The target is the DUF5606 domain-containing protein from Myroides.

Target sequence: MSLEKVLAISGKPGLFELIVQTRTGFIAESLVDGKRSTVGLKNNVSLLSEISIYTHEGEIKLFDVFKNIATKENNGEAISHKASDPELVAYFQEVLPNYDSERVYNSDIKKVLNWYNIVQKRGLIQEAFQEAVEESK

Starting minibinder sequence: SALERFLDWLRRHGPFELRFEEEELAREFGEEAVEIANKYRHYAALAVLLPGADEEIVRMIREEFRDRPRLAEGLIELVREYRERKRRERQ

The two are predicted to dock like this:
């Protein structure tokens, strides 16, 4: 499984992986609790690999921000998204010093950190970045 | 035209998820445009995740927007462009 398959589903909390296509939709697995469910055409999906974060010099992909967090935390958990706003801003400034605070809201920072911790808890951060570090030796 | 400007906006911004793009889109094109952008994001994601489903995705878009065929064809073009771009990036 890879970060490239991680998706968000409208009306459903958390993050999901596409498992298999069915005749009327698809089956998704929750990254939070591992439960599988059928997702129909009434739900809108979004692919996390296409999300970008604004900086003063352009855009950076969300998964590159995840890589920065992973480097800072040695592939461990990030700060809780429930931390105070000043703590979240200070943390994010370490992770992405040039982020565009006029376009990236504190609620966006919370969403990014929540998503990182979900995928980290499923082991996807370690799989995505630890393997690349080992090859760079 | 307004439709062409909207489709070009979607092309430039891609299938977004963050709040800033929704607010900008609603301000420039109205609240219904946000719902349509959510559908573009949905079908773009399916096109990447389900490589054998191109004709089914086209049918779904045409059915959903059958009362607005120019919009439907514009969205289909955007989804095909997006999928082709993602295919080239993986090579």
């Amino acid at each position: 499984m890879s970060l490239e398959k991680v998706l968000a589903i409208s009306g459903k909390p958390g993050l999901f992986e596409l498992i298999v296509q069915t005749r009327t939709g698809f089956i998704a697995e929750s990254l939070v609790d591992g439960k599988r469910s059928t997702v129909g055409l009434k739900n809108n999906v979004s692919l996390l690999s296409e999300i970008s974060i604004y900086t003063h010099e352009g855009e950076i992909k969300l998964f590159d921000v995840f890589k920065n967090i992973a480097t800072k935390e040695n592939n461990g958990e990030a700060i809780s998204h429930k931390a105070s706003d000043p703590e979240l801003v200070a943390y994010f400034q370490e992770v992405l010093p040039n982020y565009d605070s006029e376009r990236v809201y504190n609620s966006d920072i919370k969403k990014v950190l929540n998503w990182y911790n979900i995928v980290q808890k499923r082991g996807l951060i370690q799989e995505a970045f630890q393997e690349a570090v080992e090859e760079s030796k | 035209s307004a439709l062409e400007r909207f489709l070009d906006w979607l092309r430039r911004h891609g299938p977004f998820e963050l709040r800033f793009e929704e607010e900008e889109l609603a301000r420039e094109f109205g609240e219904e445009a946000v719902e349509i952008a959510n559908k573009y994001r949905h079908y773009a994601a399916l096109a990447v995740l389900l490589p054998g489903a191109d004709e089914e995705i086209v049918r779904m878009i045409r059915e959903e927007f059958r009362d607005r065929p120019r919009l439907a064809e514009g969205l289909i073009e955007l989804v095909r462009e997006y999928r082709e771009r993602k295919r080239r990036e993986r090579q």

All structures and binding changes described here are computed predictions, not measurements.

Trial 1. Imagine a binder that differs from the starting design only by R19I/R41E. How would its affinity compare?

Result: Predicted affinity is far lower, so the start remains the working design. Binder R19 originally rests against target Y105, and binder R41 against target S46. The variant cannot be placed reliably on the target. Losing both positive charges may matter, but neither substitution can be singled out.

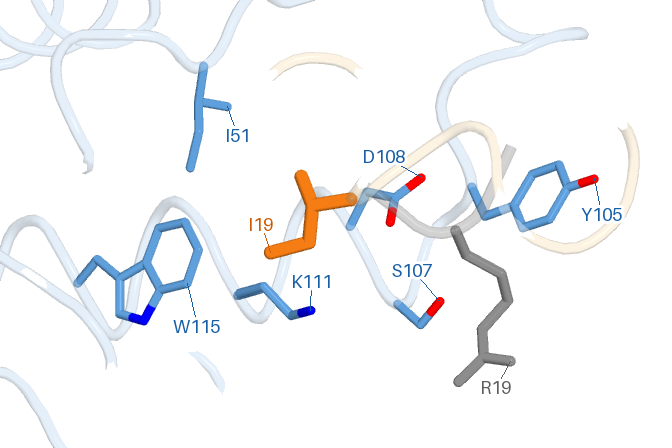
R19I laid onto the earlier pose near target Y105, S107 and D108, with the old side chain gray, the new one orange and target residues blue. These views use one predicted model apiece and draw its polar contacts as dashes; the description keeps to bonds found in a majority of the models.

Trial 2. Is R19L/R41H/A53F neutral as far as binding goes?

Result: Yes, predicted binding is about the same, and the working design stands. Binder position 19 trades target Y105 for I51, while H41 only grazes target V45 and S46. In binder helix 4, F53 spreads over target Q21 through G25 and L41. Gains and losses may cancel.

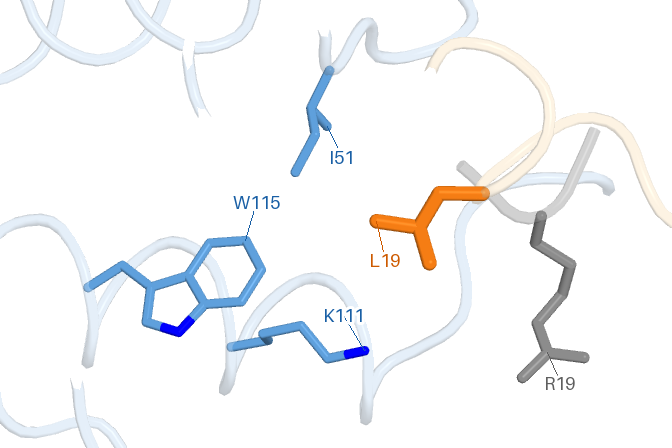
R19L near target I51, K111 and W115, with the old binder laid onto the new pose.

Trial 3. Is the L18F/R41K/L50E variant worth pursuing for binding?

Result: Not for binding, which is predicted to be roughly unchanged, so it is set aside. The larger binder F18 keeps target I51 and D108 and reaches I53 and V112, while binder K41 hydrogen-bonds to target S46. Binder position 50 keeps target L18 but loses Q21. Extra contacts need not add up to a better design.

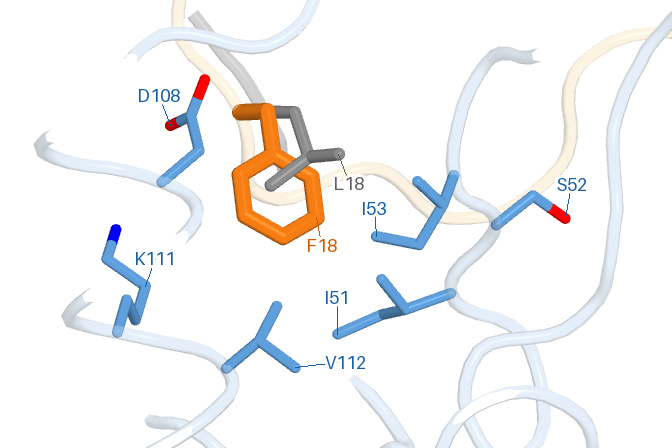
L18F among target I51, I53, D108 and V112.

Trial 4. Suppose only V48K is made. How would affinity compare with the working design?

Result: Predicted affinity is higher, and V48K is carried forward. In binder helix 3, valine touches only target L47. Lysine preserves that contact and adds a salt bridge to target E4 and a hydrogen bond to S49. Its hydrocarbon stem probably does the valine's job while its charged tip reaches polar partners.

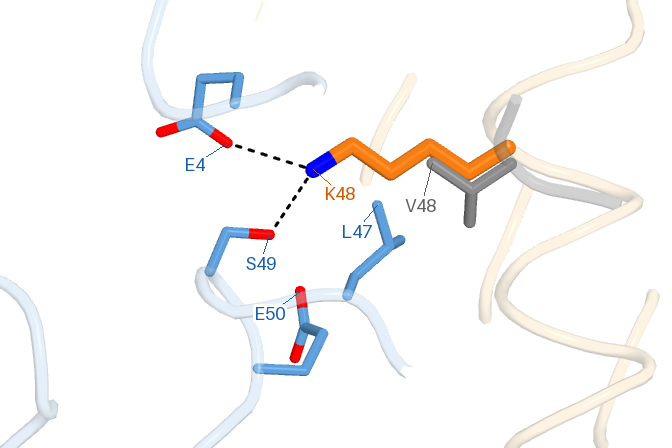
V48K beside target E4, L47, S49 and E50.

Trial 5. Is L49P a neutral substitution?

Result: No, it is predicted to be severely detrimental and is dropped. Binder L49 nestles against target K5, L7, L18 and L47, and with proline no dependable complex emerges. Proline likely both gives up this largely hydrophobic contact and distorts helix 3, since it cannot donate a backbone hydrogen bond.

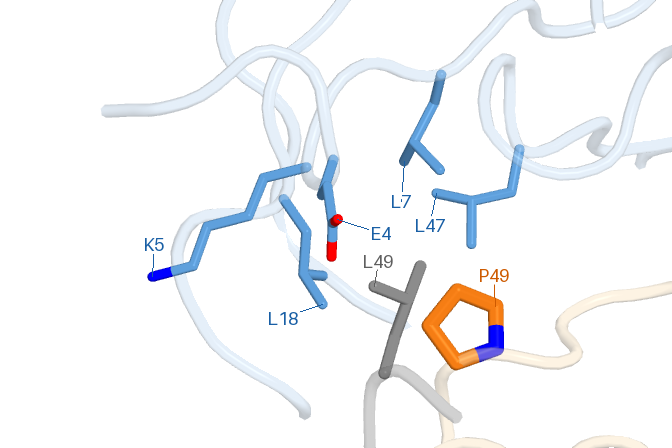
L49P with target K5, L7, L18 and L47.

Trial 6. Is N38H/H42L/Y43L worth pursuing?

Result: Yes, it is predicted to bind far better and becomes the working design. Along binder helix 3, H38 hydrogen-bonds to target N44, which asparagine only brushed. Binder H42 lay against target N44 and V45, whereas L42 settles among target F26, V39, G40, L41 and V45. Binder position 43, previously without a steady partner, meets target L41.

The pose also shifts, bringing binder F16 onto target S46, L47 and E50. Leucines plausibly suit the nonpolar surface around target F26 and L41, but the credit belongs to the three substitutions together.

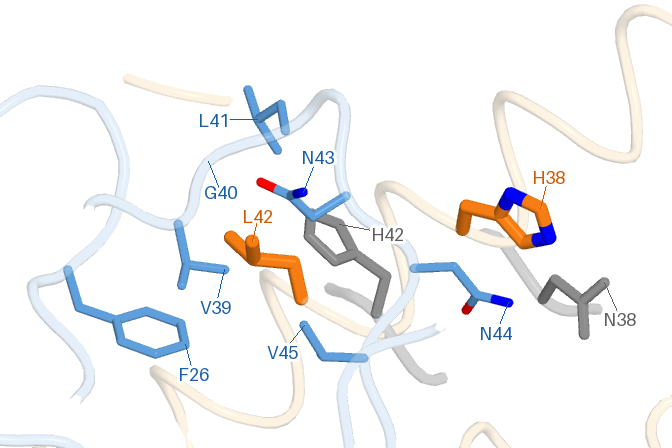
H42L and N38H with target F26, V39, L41, N44 and V45.

Trial 7. Picture the working design with F16D alone. How would its affinity compare?

Result: Computed affinity is far lower, so F16 stays. This binder loop residue covers target S46, L47 and E50. Aspartate keeps only E50, placing like charges together, and binder Y82 loses its hydrogen bond to that glutamate. Lost aromatic packing and repulsion probably both contribute.

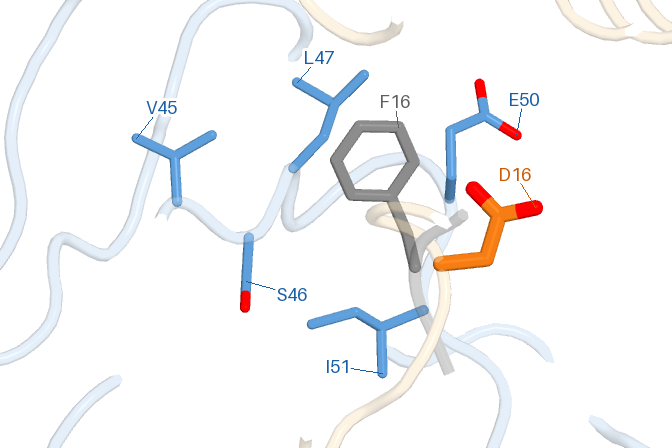
F16D next to target S46, L47 and E50.

Trial 8. Does E21L/K48N leave binding unaffected?

Result: No, predicted binding suffers greatly, and the pair is discarded. Binder position 21 has no persistent target contact with either side chain. Binder K48, however, now forms salt bridges with target E4 and E50 and a hydrogen bond with S49, whereas asparagine merely skims target L47 and E50. Losing the lysine is the likelier cause, though the trial does not isolate it.

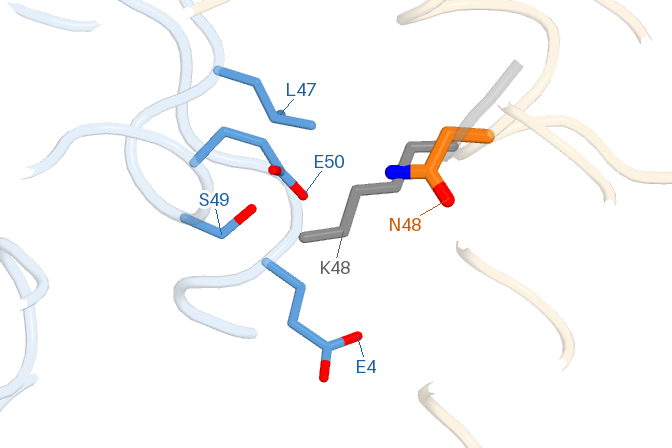
K48N with target E4, L47, S49 and E50.

Trial 9. Does L18V/A53Q/R59V merit pursuing for binding?

Result: No, it is predicted to bind worse and is not kept. Binder L18 lies against target I51, I53, D108 and W115, contacts the shorter valine lacks. Binder V59 likewise loses the arginine's hydrogen bond to the backbone of target R23. Binder Q53 sits more fully on target Q21 than alanine did, apparently without compensating.

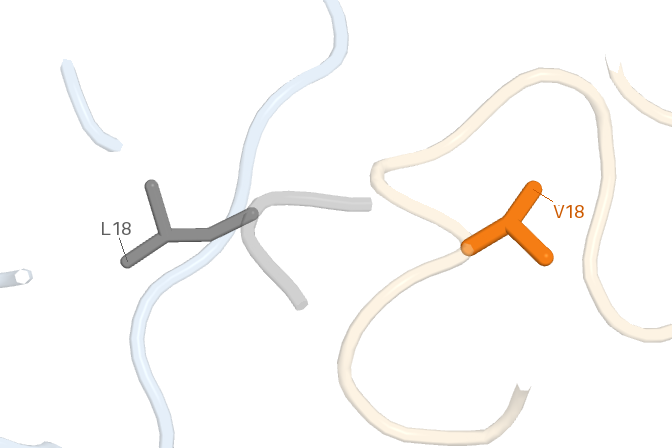
L18V with the old binder laid onto the new pose and no target residue close enough to draw.

Trial 10. If F6L is the only difference from the working design, how does affinity compare?

Result: Predicted affinity is comparable, and F6 is retained. Neither side chain at this position in binder helix 1 keeps in touch with the target, which fits the lack of effect.

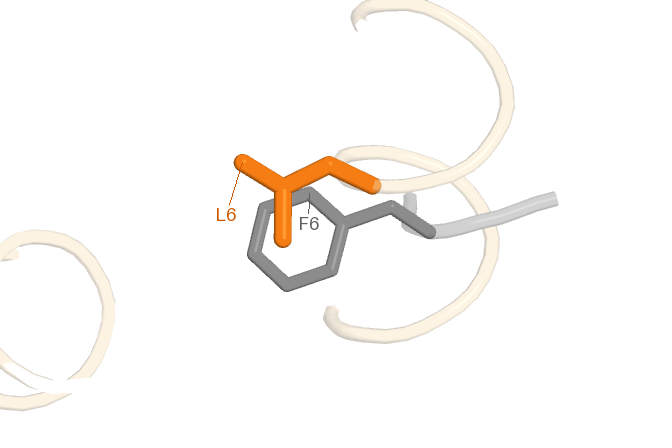
F6L, with no target residue near enough to show.

Trial 11. Is E17F neutral for binding?

Result: No, it is predicted to be beneficial and joins the working design. Binder loop residue E17 sits near the like charge of target E59. Phenylalanine makes no lasting target contact itself, so the gain may come from relieving repulsion. Its neighbours also rearrange: binder L18 leaves target D108 for S52 and Y54, and binder F20 meets target R103.

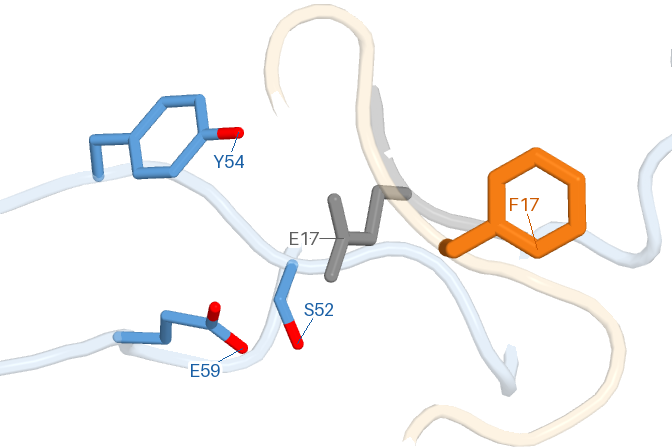
E17F near target S52, Y54 and E59.

Trial 12. Is the L18E variant worth taking further?

Result: Not for binding, which is modelled as about the same, so L18 stays. The binder's leucine leans on target S52, Y54 and E59, while glutamate instead hydrogen-bonds to the S52 backbone. The polar contact may make up for the lost packing.

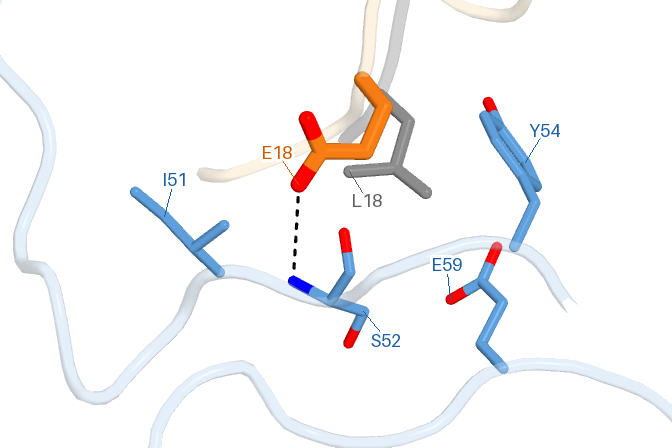
L18E alongside target I51, S52, Y54 and E59.

Trial 13. Imagine adding R19F/L42Y/E56V. What happens to affinity?

Result: Predicted affinity falls sharply, and the working design stands. Binder R19 touches target Y105, hydrogen-bonds to the R103 backbone and pairs with D108, and phenylalanine keeps none of this. Binder Y42 retains the leucine's partners and adds a hydrogen bond to the backbone of target V39, while binder position 56 stays on target Q21. The losses at 19 or a tight fit for tyrosine could be responsible, but they cannot be separated here.

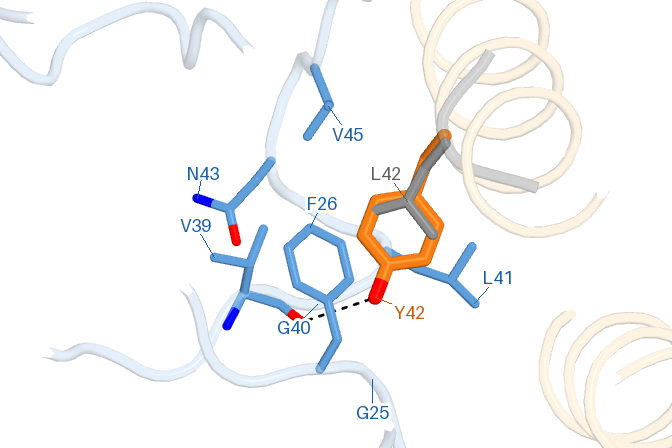
L42Y among target F26, V39, G40, L41 and V45.

Trial 14. Is R19E/F20A a neutral change?

Result: No, predicted binding improves, and both substitutions are carried forward. In binder helix 2, E19 keeps target Y105 and hydrogen-bonds to S107, although a like-charge approach replaces the salt bridge with target D108. Binder A20 still touches target R103 and Y105 but vacates Y54.

Binder E21 now lies against target Y54 and forms a salt bridge with R103. Removing the bulky ring may let this neighbour in, though only the pair is tested.

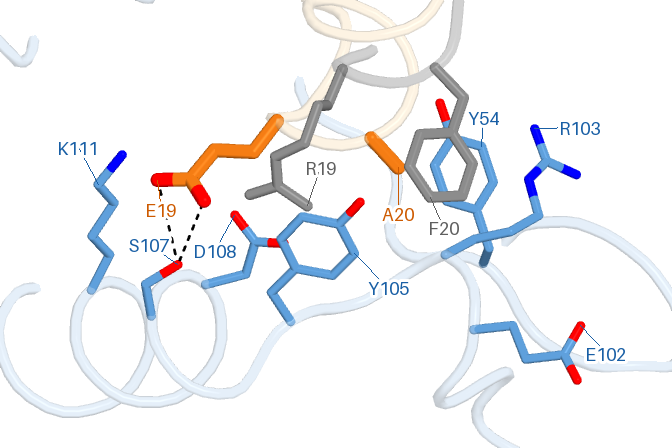
R19E and F20A with target Y54, R103, Y105, S107 and D108.

Trial 15. Is A45E/E56G worth pursuing for binding?

Result: No, it is predicted to bind far worse and is dropped. Binder A45 lightly touches target L7 and L47, and binder E56 grazes target Q21 and R23. The variant yields no trustworthy arrangement to inspect. A charge beside the target's leucines could be costly, and glycine could loosen binder helix 4.

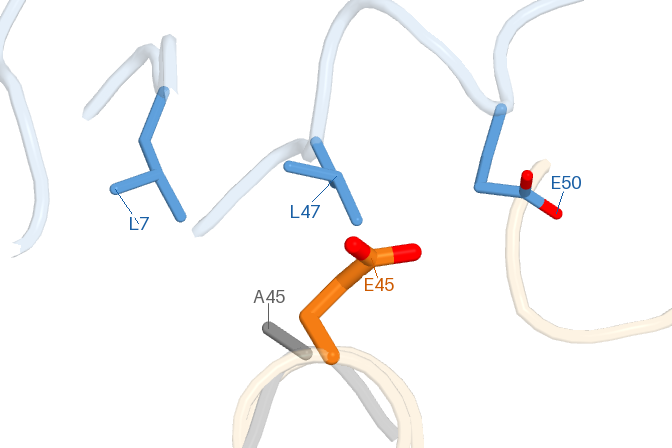
A45E laid onto the earlier pose beside target L7, L47 and E50.

Trial 16. Consider a version differing only by H38R/L42S. How would its affinity compare?

Result: Expected affinity is far lower, so neither substitution is kept. Binder R38 still touches target N44 but lacks the histidine's hydrogen bond. Binder S42 bonds to the backbone of target V45 while abandoning F26, V39, G40 and L41. A small polar residue probably leaves this patch poorly covered, though the change at 38 may share the blame.

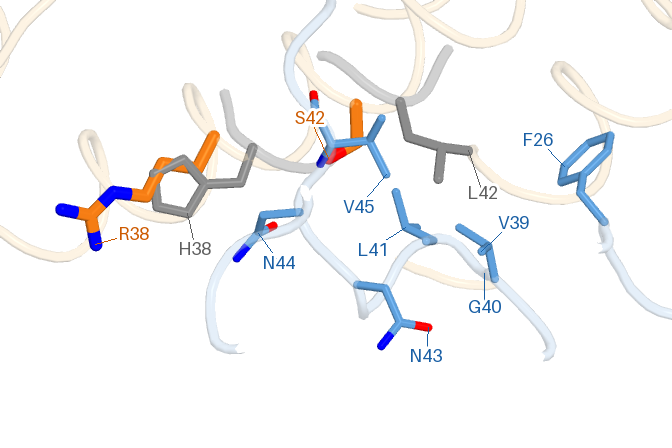
L42S and H38R with target F26, V39, L41, N44 and V45.

Trial 17. As far as binding goes, is A20R neutral?

Result: No, it is predicted to be strongly detrimental, and A20 stays. The binder's arginine preserves the contacts with target R103 and Y105 and even hydrogen-bonds to the E102 backbone. Elsewhere, binder L18 loses target D108 and binder L46 loses target G25. A long, positive side chain beside target R103 may unsettle the fit, but the contacts do not fully explain so large a drop.

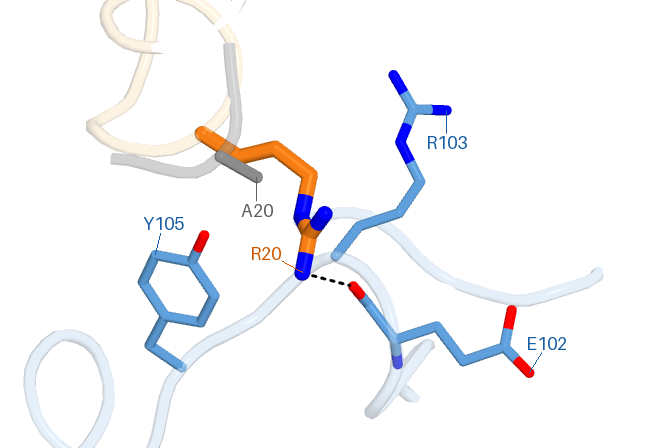
A20R next to target E102, R103 and Y105.

Trial 18. Does K39T deserve to be taken further?

Result: No, modelled binding is far worse, and K39 is retained. Both binder side chains touch target L41, and threonine adds a hydrogen bond to its backbone. However, binder L42 loses target V39 and G40, and binder L18 loses target D108. Branched close to the backbone, threonine suits helices less well and may alter how helix 3 sits.

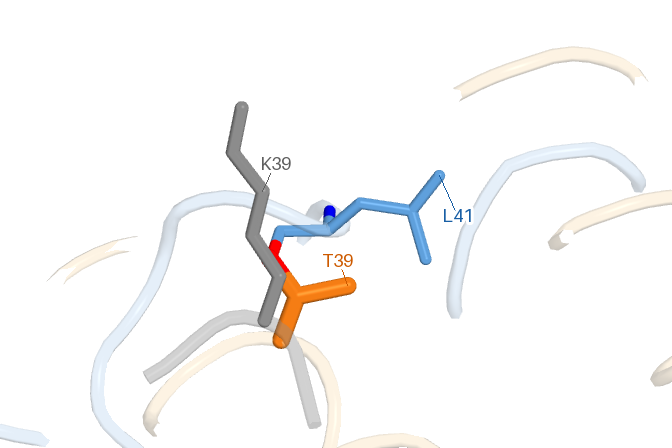
K39T beside target L41.

Trial 19. Suppose E56H is the sole substitution. How would affinity compare?

Result: Predicted affinity is roughly unchanged, so the working design keeps E56. The binder's glutamate only skirts target Q21 and R23, while histidine rests on R23 and hydrogen-bonds to the backbone of target T22 and R23. Binder L46 loses target G25, which may offset those additions.

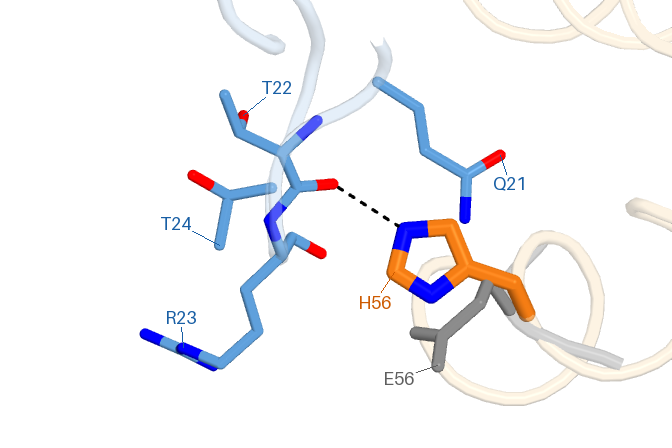
E56H with target Q21, T22, R23 and T24.

The best design overall comes from trial 14. It carries E17F/R19E/F20A/N38H/H42L/Y43L/V48K and is predicted to bind far better than the start, with a confidently modelled interface.

Final sequence: SALERFLDWLRRHGPFFLEAEEEELAREFGEEAVEIAHKYRLLAALAKLLPGADEEIVRMIREEFRDRPRLAEGLIELVREYRERKRRERQ

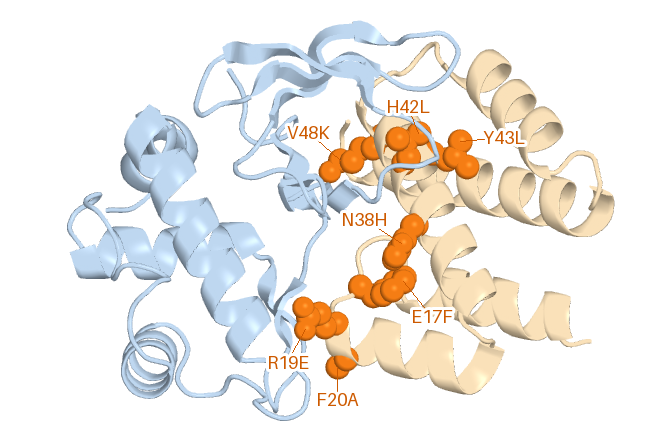
The whole final complex, with the target pale blue, the binder pale orange and side chains that differ from the start as orange spheres.

The predictions favor a binder whose helix 3 lays leucines over the target's nonpolar surface: binder L42, L43 and L46 on the patch around target F26, L41 and V45, and binder L49 against target L18 and L47. Polar contacts border these, with binder H38 bonding to target N44 and the long, positive binder K48 reaching target E4, S49 and E50.

Beyond that helix, they favor an aromatic ring at binder position 16 over target S46, L47 and E50, and an uncharged residue at 17 near target E59. In helix 2 they prefer E19 together with a small A20, with binder E21 meeting target Y54 and R103. Binder positions 6, 18 and 56 each tolerate the single substitution tried there.

The predictions disfavor aspartate at binder position 16, arginine at 20, threonine at 39 and proline at 49. Serine or tyrosine at 42, glutamate at 45 and asparagine at 48 also look best avoided, though each appears only alongside other substitutions. A new hydrogen bond is no assurance of better predicted binding, especially when packing is lost elsewhere.